# Shaping an antibody interface against a DUF551 protein

A phenylalanine, set in a strand among charged and polar loops, is the landmark of this binding site. It belongs to our target, a DUF551 domain-containing protein from Eubacteriales, and the binder is an antibody Fv. Every structure and outcome here comes from computation, with nothing measured in a lab.

Target sequence: MEKFKETKEDGRWIPVAEGMPQKNCLYLITYENASGRHSDAAFYDPDPGAWFWDEEETQKVQRKILAWRPLPAPYQPEQ

Starting antibody: VH: QVQLQESGPGLVKPSQTLSLTCTVSAYSDGEDDDLNWIRQHPGKGLEWIGYILYDGDTYYNPSLKSRVTISRDTSKNQFSLKLSSVTAADTAVYYCARLDLKEYSSSWGQGTTLTVSS VL: DIQMTQSPSSLSASVGDRVTITCRASQNIKKFLAWYQQKPGKVPKPLIYSASTLQSGVPSRFSGSGSGTDFTLTISSLQPEDVATYFCHQWLDFETTFGAGTKLELK

In silico complex, binder last:
């Protein structure tokens, strides 16, 4: 597994139906409500297979997540 | 501290639509008004009906999804439950409840009894 | 969905007894479990949240323990007013589920 390397990371969302993240860390997420689709960030813990707003897992995400993606690579000056 | 109160008709005939209202009176300091509807059949356990988030997004028990609508009044202090095509099997005590995941606590209304009878 | 298996379904105990009620989740729910007391003819009353934290105003004879899949509610010294049905409730999933309940009676 390559650190910080995503499969075509900069634009691809992964629908939850295709798979879930394998690491307990922060991801970008998509959810949907009556006003449309929204993006945010949330932590995913593979065991128990749940999303949290905080790393300490005290604030459960209470809506279905449609898709996720790894964070983009950090800002790199020049090039 | 959140106060919850259910209201409804008490008696509904089969095939009609049950309509219940939950009024939330808040000692709230701006917390979200998320709400669950839960029912308890006579002599039985609790069954989750559905959940509505502060922004109006809803989630329903799959066994009831085709018949249930949970909505929020534009005044934001009232939520409603509509359950269509009721039968005697829908006779239960209906509760509204707030599950406060930020405080890991819950508040329940007093419950309102709904009887489906000819 | 996450199934909650609660046991026993009923029990009788004497005033002063230590009472233990258990709940097992079908998958890891961490500490996202609550315990409720429902006295006859009354609404469910929250007792414990996050598996082990007492709700405000709950007598200290009540305690909860466990994490993951196995959880326990304990009444250290049963009192007559503790006659009730006790439910566990998982809220890790937004489609929350309840245990079937444990009916506690006095001998």
């Amino acid at each position: 597994m390559e650190k910080f390397k995503e499969t075509k990371e900069d634009g691809r969302w992964i629908p939850v139906a295709e798979g879930m993240p394998q690491k307990n860390c922060l991801y970008l997420i998509t959810y949907e409500n009556a006003s449309g689709r929204h993006s945010d960030a949330a932590f995913y813990d593979p065991d128990p297979g749940a999303w949290f707003w905080d790393e300490e897992e005290t604030q459960k995400v209470q809506r279905k997540i449609l898709a996720w993606r790894p964070l983009p690579a950090p800002y790199q000056p020049e090039q | 501290q959140v106060q919850l109160q259910e209201s409804g008709p008490g008696l509904v005939k089969p095939s009609q639509t049950l309509s219940l209202t939950c009024t939330v009176s808040a000692y709230s300091d701006g917390e979200d008004d998320d709400l669950n509807w839960i029912r308890q059949h006579p002599g039985k356990g609790l069954e989750w009906i559905g959940y509505i988030l502060y922004d109006g997004d809803t989630y329903y028990n799959p066994s009831l999804k085709s018949r249930v609508t949970i909505s929020r009044d534009t005044s934001k202090n009232q939520f409603s439950l509509k359950l269509s095509s009721v039968t005697a099997a829908d006779t239960a005590v209906y509760y509204c409840a707030r599950l406060d995941l930020k405080e890991y606590s819950s508040s329940w209304g007093q419950g309102t009894t709904l009887t489906v009878s000819s | 969905d996450i199934q909650m298996t609660q046991s026993p379904s009923s029990l009788s105990a004497s005033v002063g007894d230590r009472v233990t009620i258990t709940c097992r989740a079908s998958q890891n729910i961490k500490k996202f479990l609550a315990w409720y007391q429902q006295k006859p003819g009354k609404v469910p009353k929250p007792l414990i949240y996050s598996a082990s934290t007492l709700q405000s105003g709950v007598p200290s004879r009540f305690s909860g323990s466990g994490s993951g899949t196995d959880f326990t509610l304990t009444i250290s010294s049963l009192q007559p007013e503790d006659v009730a049905t006790y439910f566990c409730h998982q809220w890790l999933d937004f489609e929350t589920t309840f245990g079937a309940g444990t009916k506690l009676e006095l001998k």

Numbering runs sequentially along each chain, without an antibody numbering scheme. Antibody residues are marked heavy or light, and all others belong to the target. Each trial is compared with the parent sequence, the best design so far, and its replacements carry forward only if they improve on it.

## The light loops and CDR-H2

Would changing light phenylalanine 32 to valine improve our binder? This CDR-L1 ring rests against the target's Phe52 and Lys60.

Prediction: No, it's a lateral change. Valine keeps Lys60 but loses Phe52, and the pose shifts. Heavy Asp55 gives up its bonds to Asn33 and Arg63, while new salt bridges form to Lys64 and Asp40, perhaps offsetting the losses.

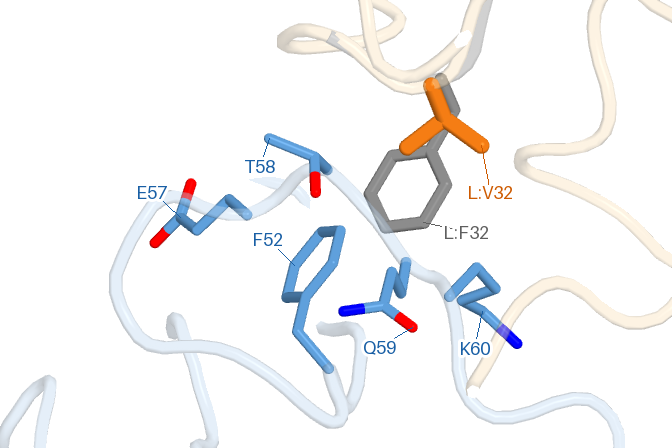
Light phenylalanine 32 to valine near target Phe52 and Lys60, with the old binder laid onto the new pose, the old side chain gray, the new one orange and the target's residues blue. Each close-up shows one of several predicted models, with close polar atoms joined by dashes; the text follows the consensus of the predictions, so the two can differ.

Does light glutamate 95 to lysine weaken or strengthen binding? This CDR-L3 glutamate has no lasting contact with the target.

Prediction: Neither; it's steady. Lysine finds no partner either, which probably explains why reversing the charge matters so little.

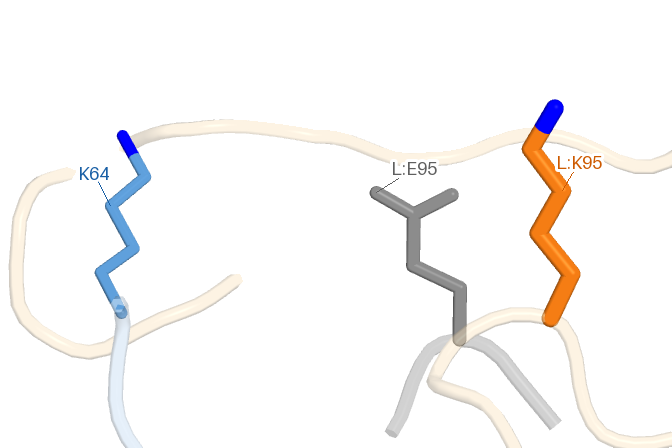
Light glutamate 95 to lysine, with target Lys64.

How should we categorise heavy tyrosine 54 to glutamate with heavy aspartate 55 to lysine? In CDR-H2, the tyrosine grazes Arg63, while the aspartate forms a salt bridge with it and hydrogen-bonds to Asn33.

Prediction: Affinity-neutral. The glutamate makes no stable contact, and the lysine only brushes Asn33 and Ala34. The lost bridge may be dispensable because heavy Asp57 also pairs with Arg63.

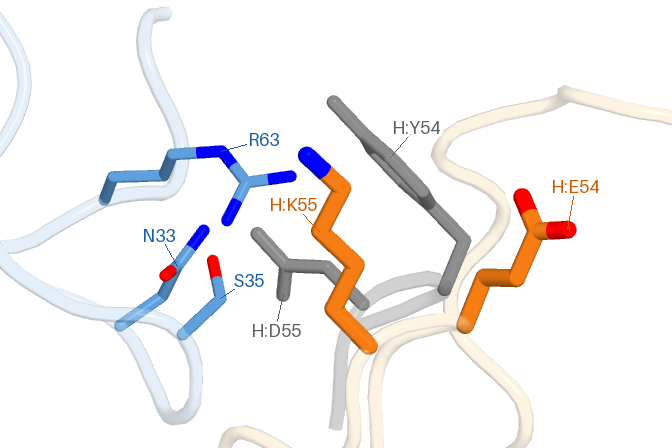
Heavy tyrosine 54 to glutamate and aspartate 55 to lysine, with target Asn33, Ser35 and Arg63.

Would heavy tyrosine 51 to arginine plus heavy leucine 53 to isoleucine give us a better binder? These CDR-H2 residues lie against Gln62 and Arg63, respectively.

Prediction: No, it's a lateral move. The variant's placement is uncertain, however, so this is weak evidence that either position is tolerant.

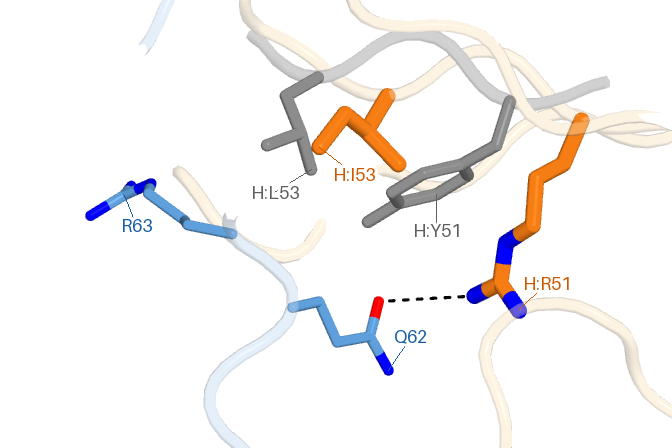
Heavy tyrosine 51 to arginine and leucine 53 to isoleucine, with target Gln62 and Arg63.

Does light glutamine 27 to leucine loosen or tighten binding? This CDR-L1 glutamine only skims Pro48.

Prediction: Neither. Little change suits such a peripheral position, though the modelled complex is too unreliable to show what leucine touches.

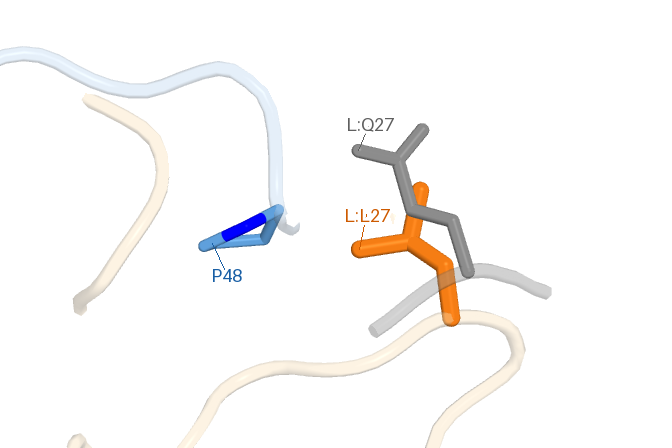
Light glutamine 27 to leucine, with target Pro48.

## Along the target loop from Thr58 to Lys64

Which category fits heavy tyrosine 104 to isoleucine? This CDR-H3 tyrosine leans on Thr58 and hydrogen-bonds to its backbone.

Prediction: Affinity-enhancing, and the variant becomes the parent sequence. Isoleucine hardly reaches Thr58, while light Phe94 gains contact with Arg63 and heavy Asp57 slips off Asn33. Removing the bulky ring may let the interface settle differently, but the contacts offer no firm explanation.

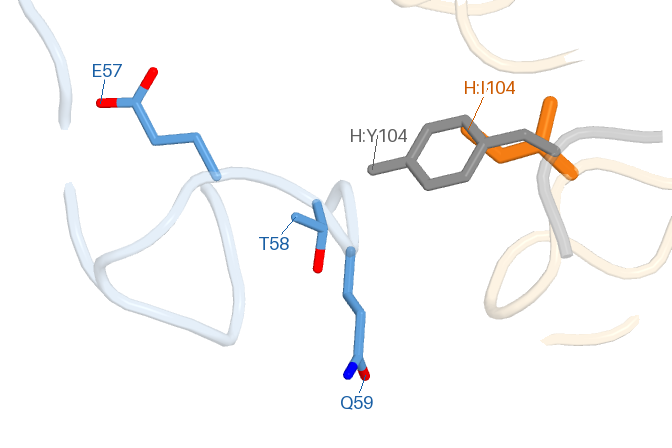
Heavy tyrosine 104 to isoleucine, with target Glu57, Thr58 and Gln59.

Would heavy tyrosine 59 to lysine with heavy leucine 101 to glutamine improve on the parent sequence? The CDR-H2 tyrosine lies against Lys64 and hydrogen-bonds to its backbone, and the CDR-H3 leucine touches Gln62.

Prediction: No, a large setback. No dependable binding arrangement emerges. A lysine facing Arg63 and Lys64 could be repelled, although the pair doesn't isolate that effect.

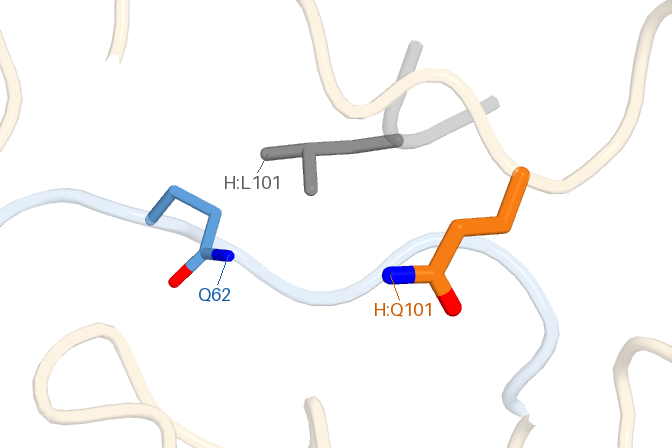
Heavy leucine 101 to glutamine near target Gln62, with the variant laid onto the earlier design's pose.

Does heavy tyrosine 59 to tryptophan with heavy leucine 101 to phenylalanine weaken or strengthen binding? The original residues again meet Lys64 and Gln62.

Prediction: Weakens. The new contacts cannot be read reliably. Both side chains grow and the tyrosine hydroxyl disappears, so crowding or a lost hydrogen bond could be responsible.

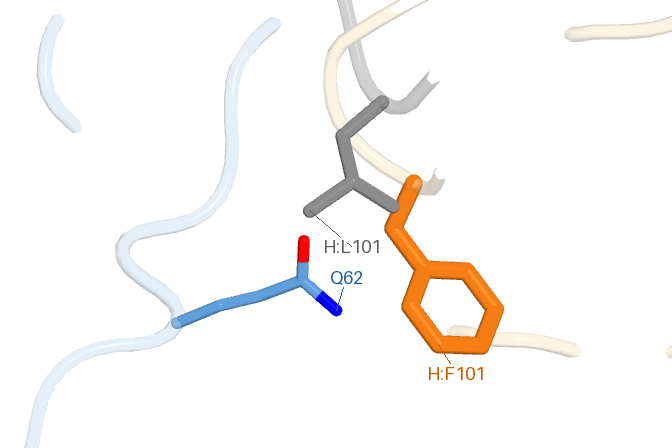
Heavy leucine 101 to phenylalanine, with target Gln62.

How would we classify heavy tyrosine 59 to phenylalanine with light asparagine 28 to aspartate? The tyrosine bonds to the Lys64 backbone, while the CDR-L1 asparagine hydrogen-bonds to Asp47 and touches Pro48.

Prediction: Strongly affinity-reducing, with the pose left in doubt. Each replacement removes a side-chain hydrogen-bond donor, and aspartate would also bring negative charge toward Asp47. Either could account for the drop.

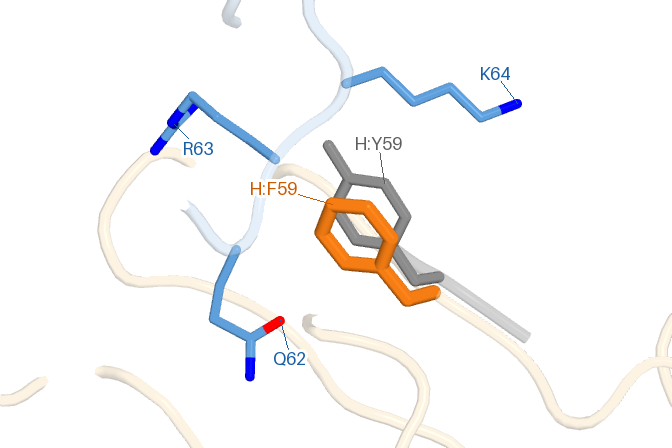
Heavy tyrosine 59 to phenylalanine near target Gln62, Arg63 and Lys64, with the variant laid onto the earlier design's pose.

Would swapping in light phenylalanine 94 to tryptophan improve the binder? This CDR-L3 ring lies across Gln62, Arg63 and Lys64.

Prediction: No, a setback. The variant has no trustworthy placement, but this lone replacement suggests that phenylalanine fits the loop in a way the larger indole cannot.

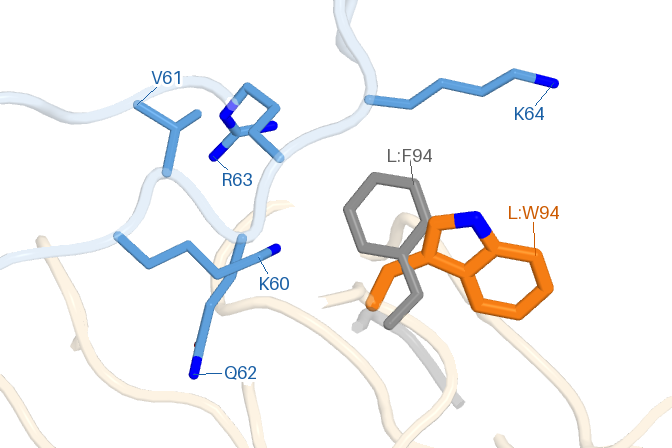
Light phenylalanine 94 to tryptophan, with target residues Lys60 through Lys64.

## Around Gln62, Pro48 and Phe52

Does heavy aspartate 34 to isoleucine with light lysine 30 to tyrosine weaken or strengthen binding? The CDR-H1 aspartate grazes Gln62. The CDR-L1 lysine touches Pro48 and forms salt bridges with Asp45 and Glu57.

Prediction: Weakens. The complex is poorly defined. A greasy side chain beside Gln62 or a bulky ring beside Pro48 might fit badly, and we cannot separate the two.

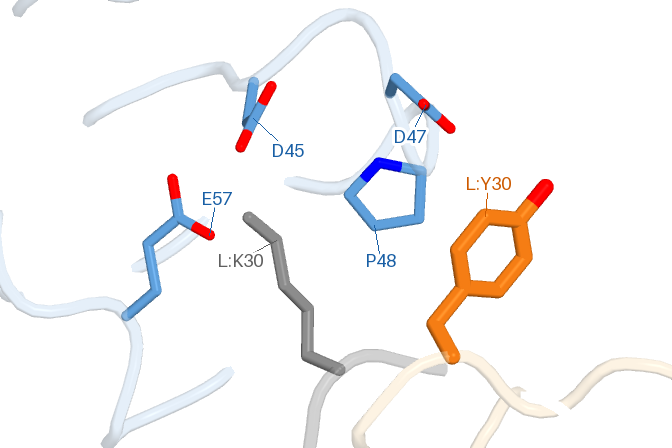
Light lysine 30 to tyrosine, with target Asp45, Asp47, Pro48 and Glu57.

Where does heavy aspartate 34 to serine fall on its own? The aspartate's only contact is that glancing one with Gln62.

Prediction: Affinity-neutral. Serine brushes Gln62 in the same way, though heavy Tyr59 stops resting on Lys64. A small polar residue seems sufficient in this parent sequence.

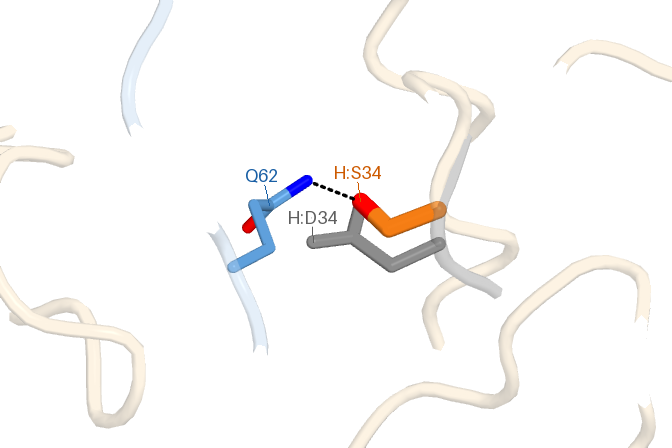
Heavy aspartate 34 to serine, with target Gln62.

Would heavy leucine 101 to glutamine with light lysine 30 to valine make a better binder? The leucine touches Gln62, and the lysine meets Asp45, Glu57 and Pro48.

Prediction: Yes, a large improvement, and both replacements enter the parent sequence. The glutamine lies against Gln59 and hydrogen-bonds to the Lys60 backbone. Valine keeps Pro48 and gives up both salt bridges. Elsewhere, light Trp91 gains contact with Lys60 and heavy Leu53 with Gln62, while light Leu92 loses its backbone bond to Lys60.

An amide suits an exposed backbone, and surface salt bridges often contribute little in water, but neither replacement can take sole credit. The same glutamine appeared in the earlier setback with heavy Lys59, which now casts more suspicion on that lysine.

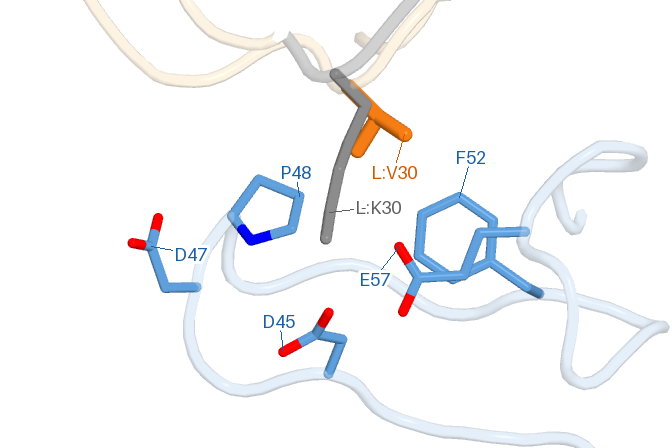
Light lysine 30 to valine, with target Asp45, Asp47, Pro48, Phe52 and Glu57.

Does light phenylalanine 32 to arginine with light phenylalanine 94 to glutamate loosen or tighten binding? The first ring now touches Phe52, Glu57, Thr58 and Lys60, and the second spans Gln62 to Lys64.

Prediction: Loosens it greatly. No convincing pose remains. Although opposite charges are available nearby, the new side chains probably cannot replace the broad packing surfaces of two rings.

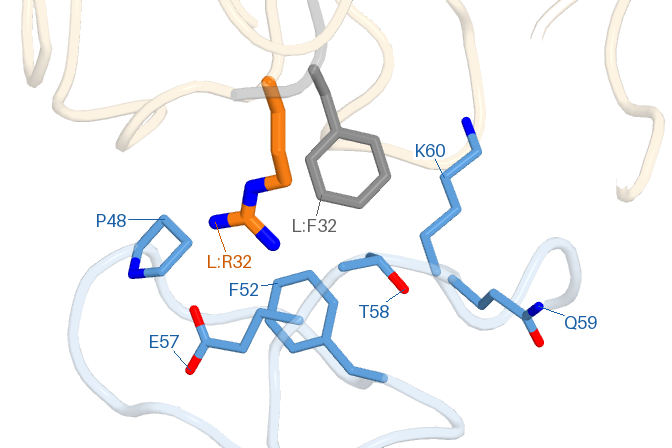
Light phenylalanine 32 to arginine near target Phe52, Glu57 and Lys60, with the variant laid onto the earlier design's pose.

How should we categorise heavy aspartate 34 to glutamate with light phenylalanine 32 to leucine? The aspartate now hydrogen-bonds to Gln62, and the ring sits among Phe52, Glu57, Thr58 and Lys60.

Prediction: Strongly affinity-reducing. Glutamate keeps the bond and presses against Gln62, while leucine loses only Glu57. Some contacts appear elsewhere, but heavy Tyr51 and Leu53 lose Gln62, and heavy Asp57 loses its bridge to Arg63. The longer acid may displace its neighbours. Losing the ring could also matter, though valine was tolerated there in the starting design, with a shifted pose.

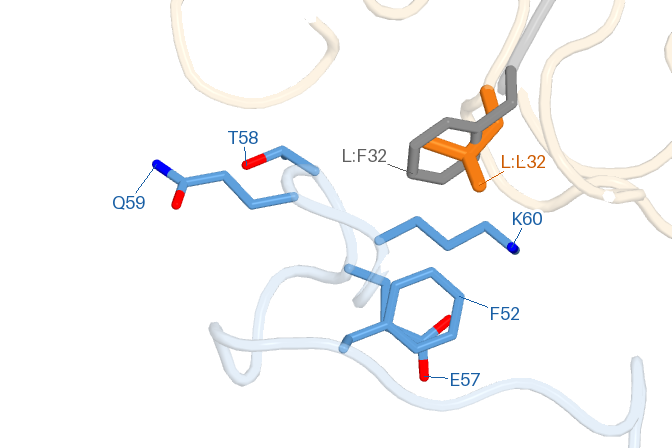
Light phenylalanine 32 to leucine, with target Phe52, Glu57, Thr58 and Lys60.

## The CDR-H1 backbone and the light loops

Would heavy aspartate 32 to tyrosine with light asparagine 28 to serine improve our binder? The CDR-H1 aspartate bonds to Gln62 through its own backbone. The asparagine hydrogen-bonds to both the side chain and backbone of Asp47 and touches Pro48.

Prediction: No, a large setback. Tyrosine loses the Gln62 bond and only grazes Trp53, while serine keeps Pro48 but lets go of Asp47. Lost hydrogen bonds at either site could explain the result.

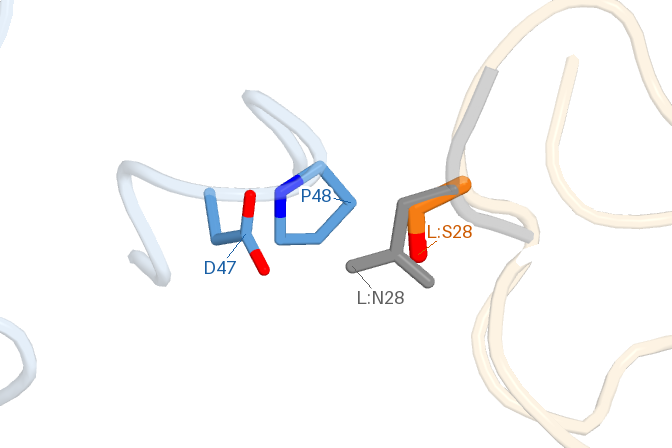
Light asparagine 28 to serine, with target Asp47 and Pro48.

Does heavy aspartate 32 to glutamate weaken or strengthen binding? The contact at stake is again the bond from its backbone to Gln62.

Prediction: Neither; it holds steady. The bond survives, probably because the main chain can accommodate a slightly longer acid.

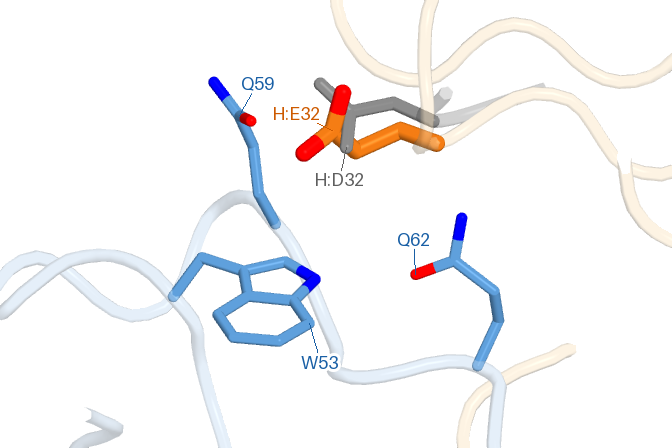
Heavy aspartate 32 to glutamate, with target Trp53, Gln59 and Gln62.

Which category fits heavy aspartate 32 to glycine with light aspartate 93 to serine? Both aspartates bind through their backbones, the first to Gln62 and the second, in CDR-L3, to Lys60.

Prediction: Affinity-enhancing, and both replacements are kept. The two backbone bonds persist. Heavy Glu31 gains a salt bridge with Arg63, heavy Tyr59 settles back onto Lys64, and light Leu92 recovers its bond to Lys60. Smaller, uncharged residues may help these loops seat themselves, though their separate contributions are unknown.

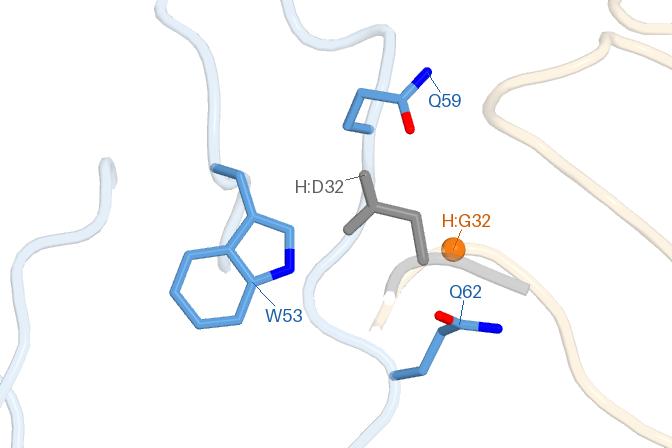
Heavy aspartate 32 to glycine, with target Trp53, Gln59 and Gln62.

## What this target wants

That last variant is the best overall, with a confidently modelled interface and a large predicted gain over the start. It carries heavy Gly32, Gln101 and Ile104, and light Val30 and Ser93.

Final antibody: VH: QVQLQESGPGLVKPSQTLSLTCTVSAYSDGEGDDLNWIRQHPGKGLEWIGYILYDGDTYYNPSLKSRVTISRDTSKNQFSLKLSSVTAADTAVYYCARLDQKEISSSWGQGTTLTVSS VL: DIQMTQSPSSLSASVGDRVTITCRASQNIVKFLAWYQQKPGKVPKPLIYSASTLQSGVPSRFSGSGSGTDFTLTISSLQPEDVATYFCHQWLSFETTFGAGTKLELK

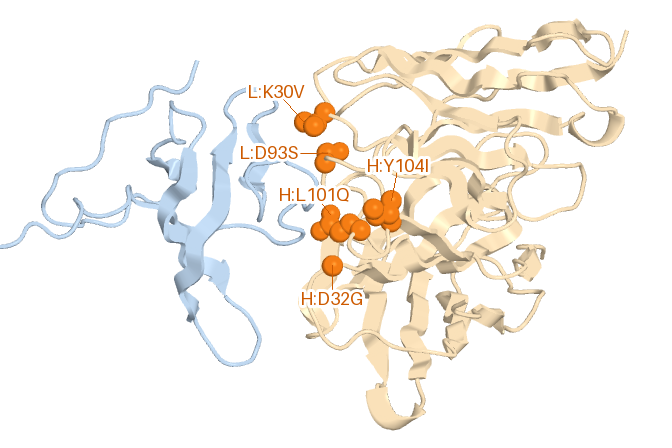
The whole final complex, with the target pale blue, the binder pale orange and side chains that differ from the start as orange spheres.

The predictions favor a network of hydrogen bonds along the target's Gln59 to Lys64 loop. Heavy Gln101, Tyr51 and Tyr59 reach its backbone, and a short polar residue at heavy 34 faces Gln62. The main chain at heavy 32 and light 91 to 93 holds Gln62 and Lys60, with small side chains favored at heavy 32 and light 93. Acids at heavy 31, 55 and 57 surround Arg63, though heavy Asp55 was expendable early on.

They also favor well-sized nonpolar groups: light Phe94 across Gln62 to Lys64, light Phe32 and Leu92 against Phe52, and light Val30 on Pro48. Isoleucine is preferred to tyrosine at heavy 104.

The predictions argue against enlarging light Phe94 or exchanging both light phenylalanines for charged residues. They also caution against replacing heavy Tyr59 or light Asn28, the hydrogen-bond partner of Asp47, and against adding bulk at heavy 34 or rings at heavy 32, heavy 101 and light 30. Those cautions rest on paired replacements, so the cost at any one position remains uncertain.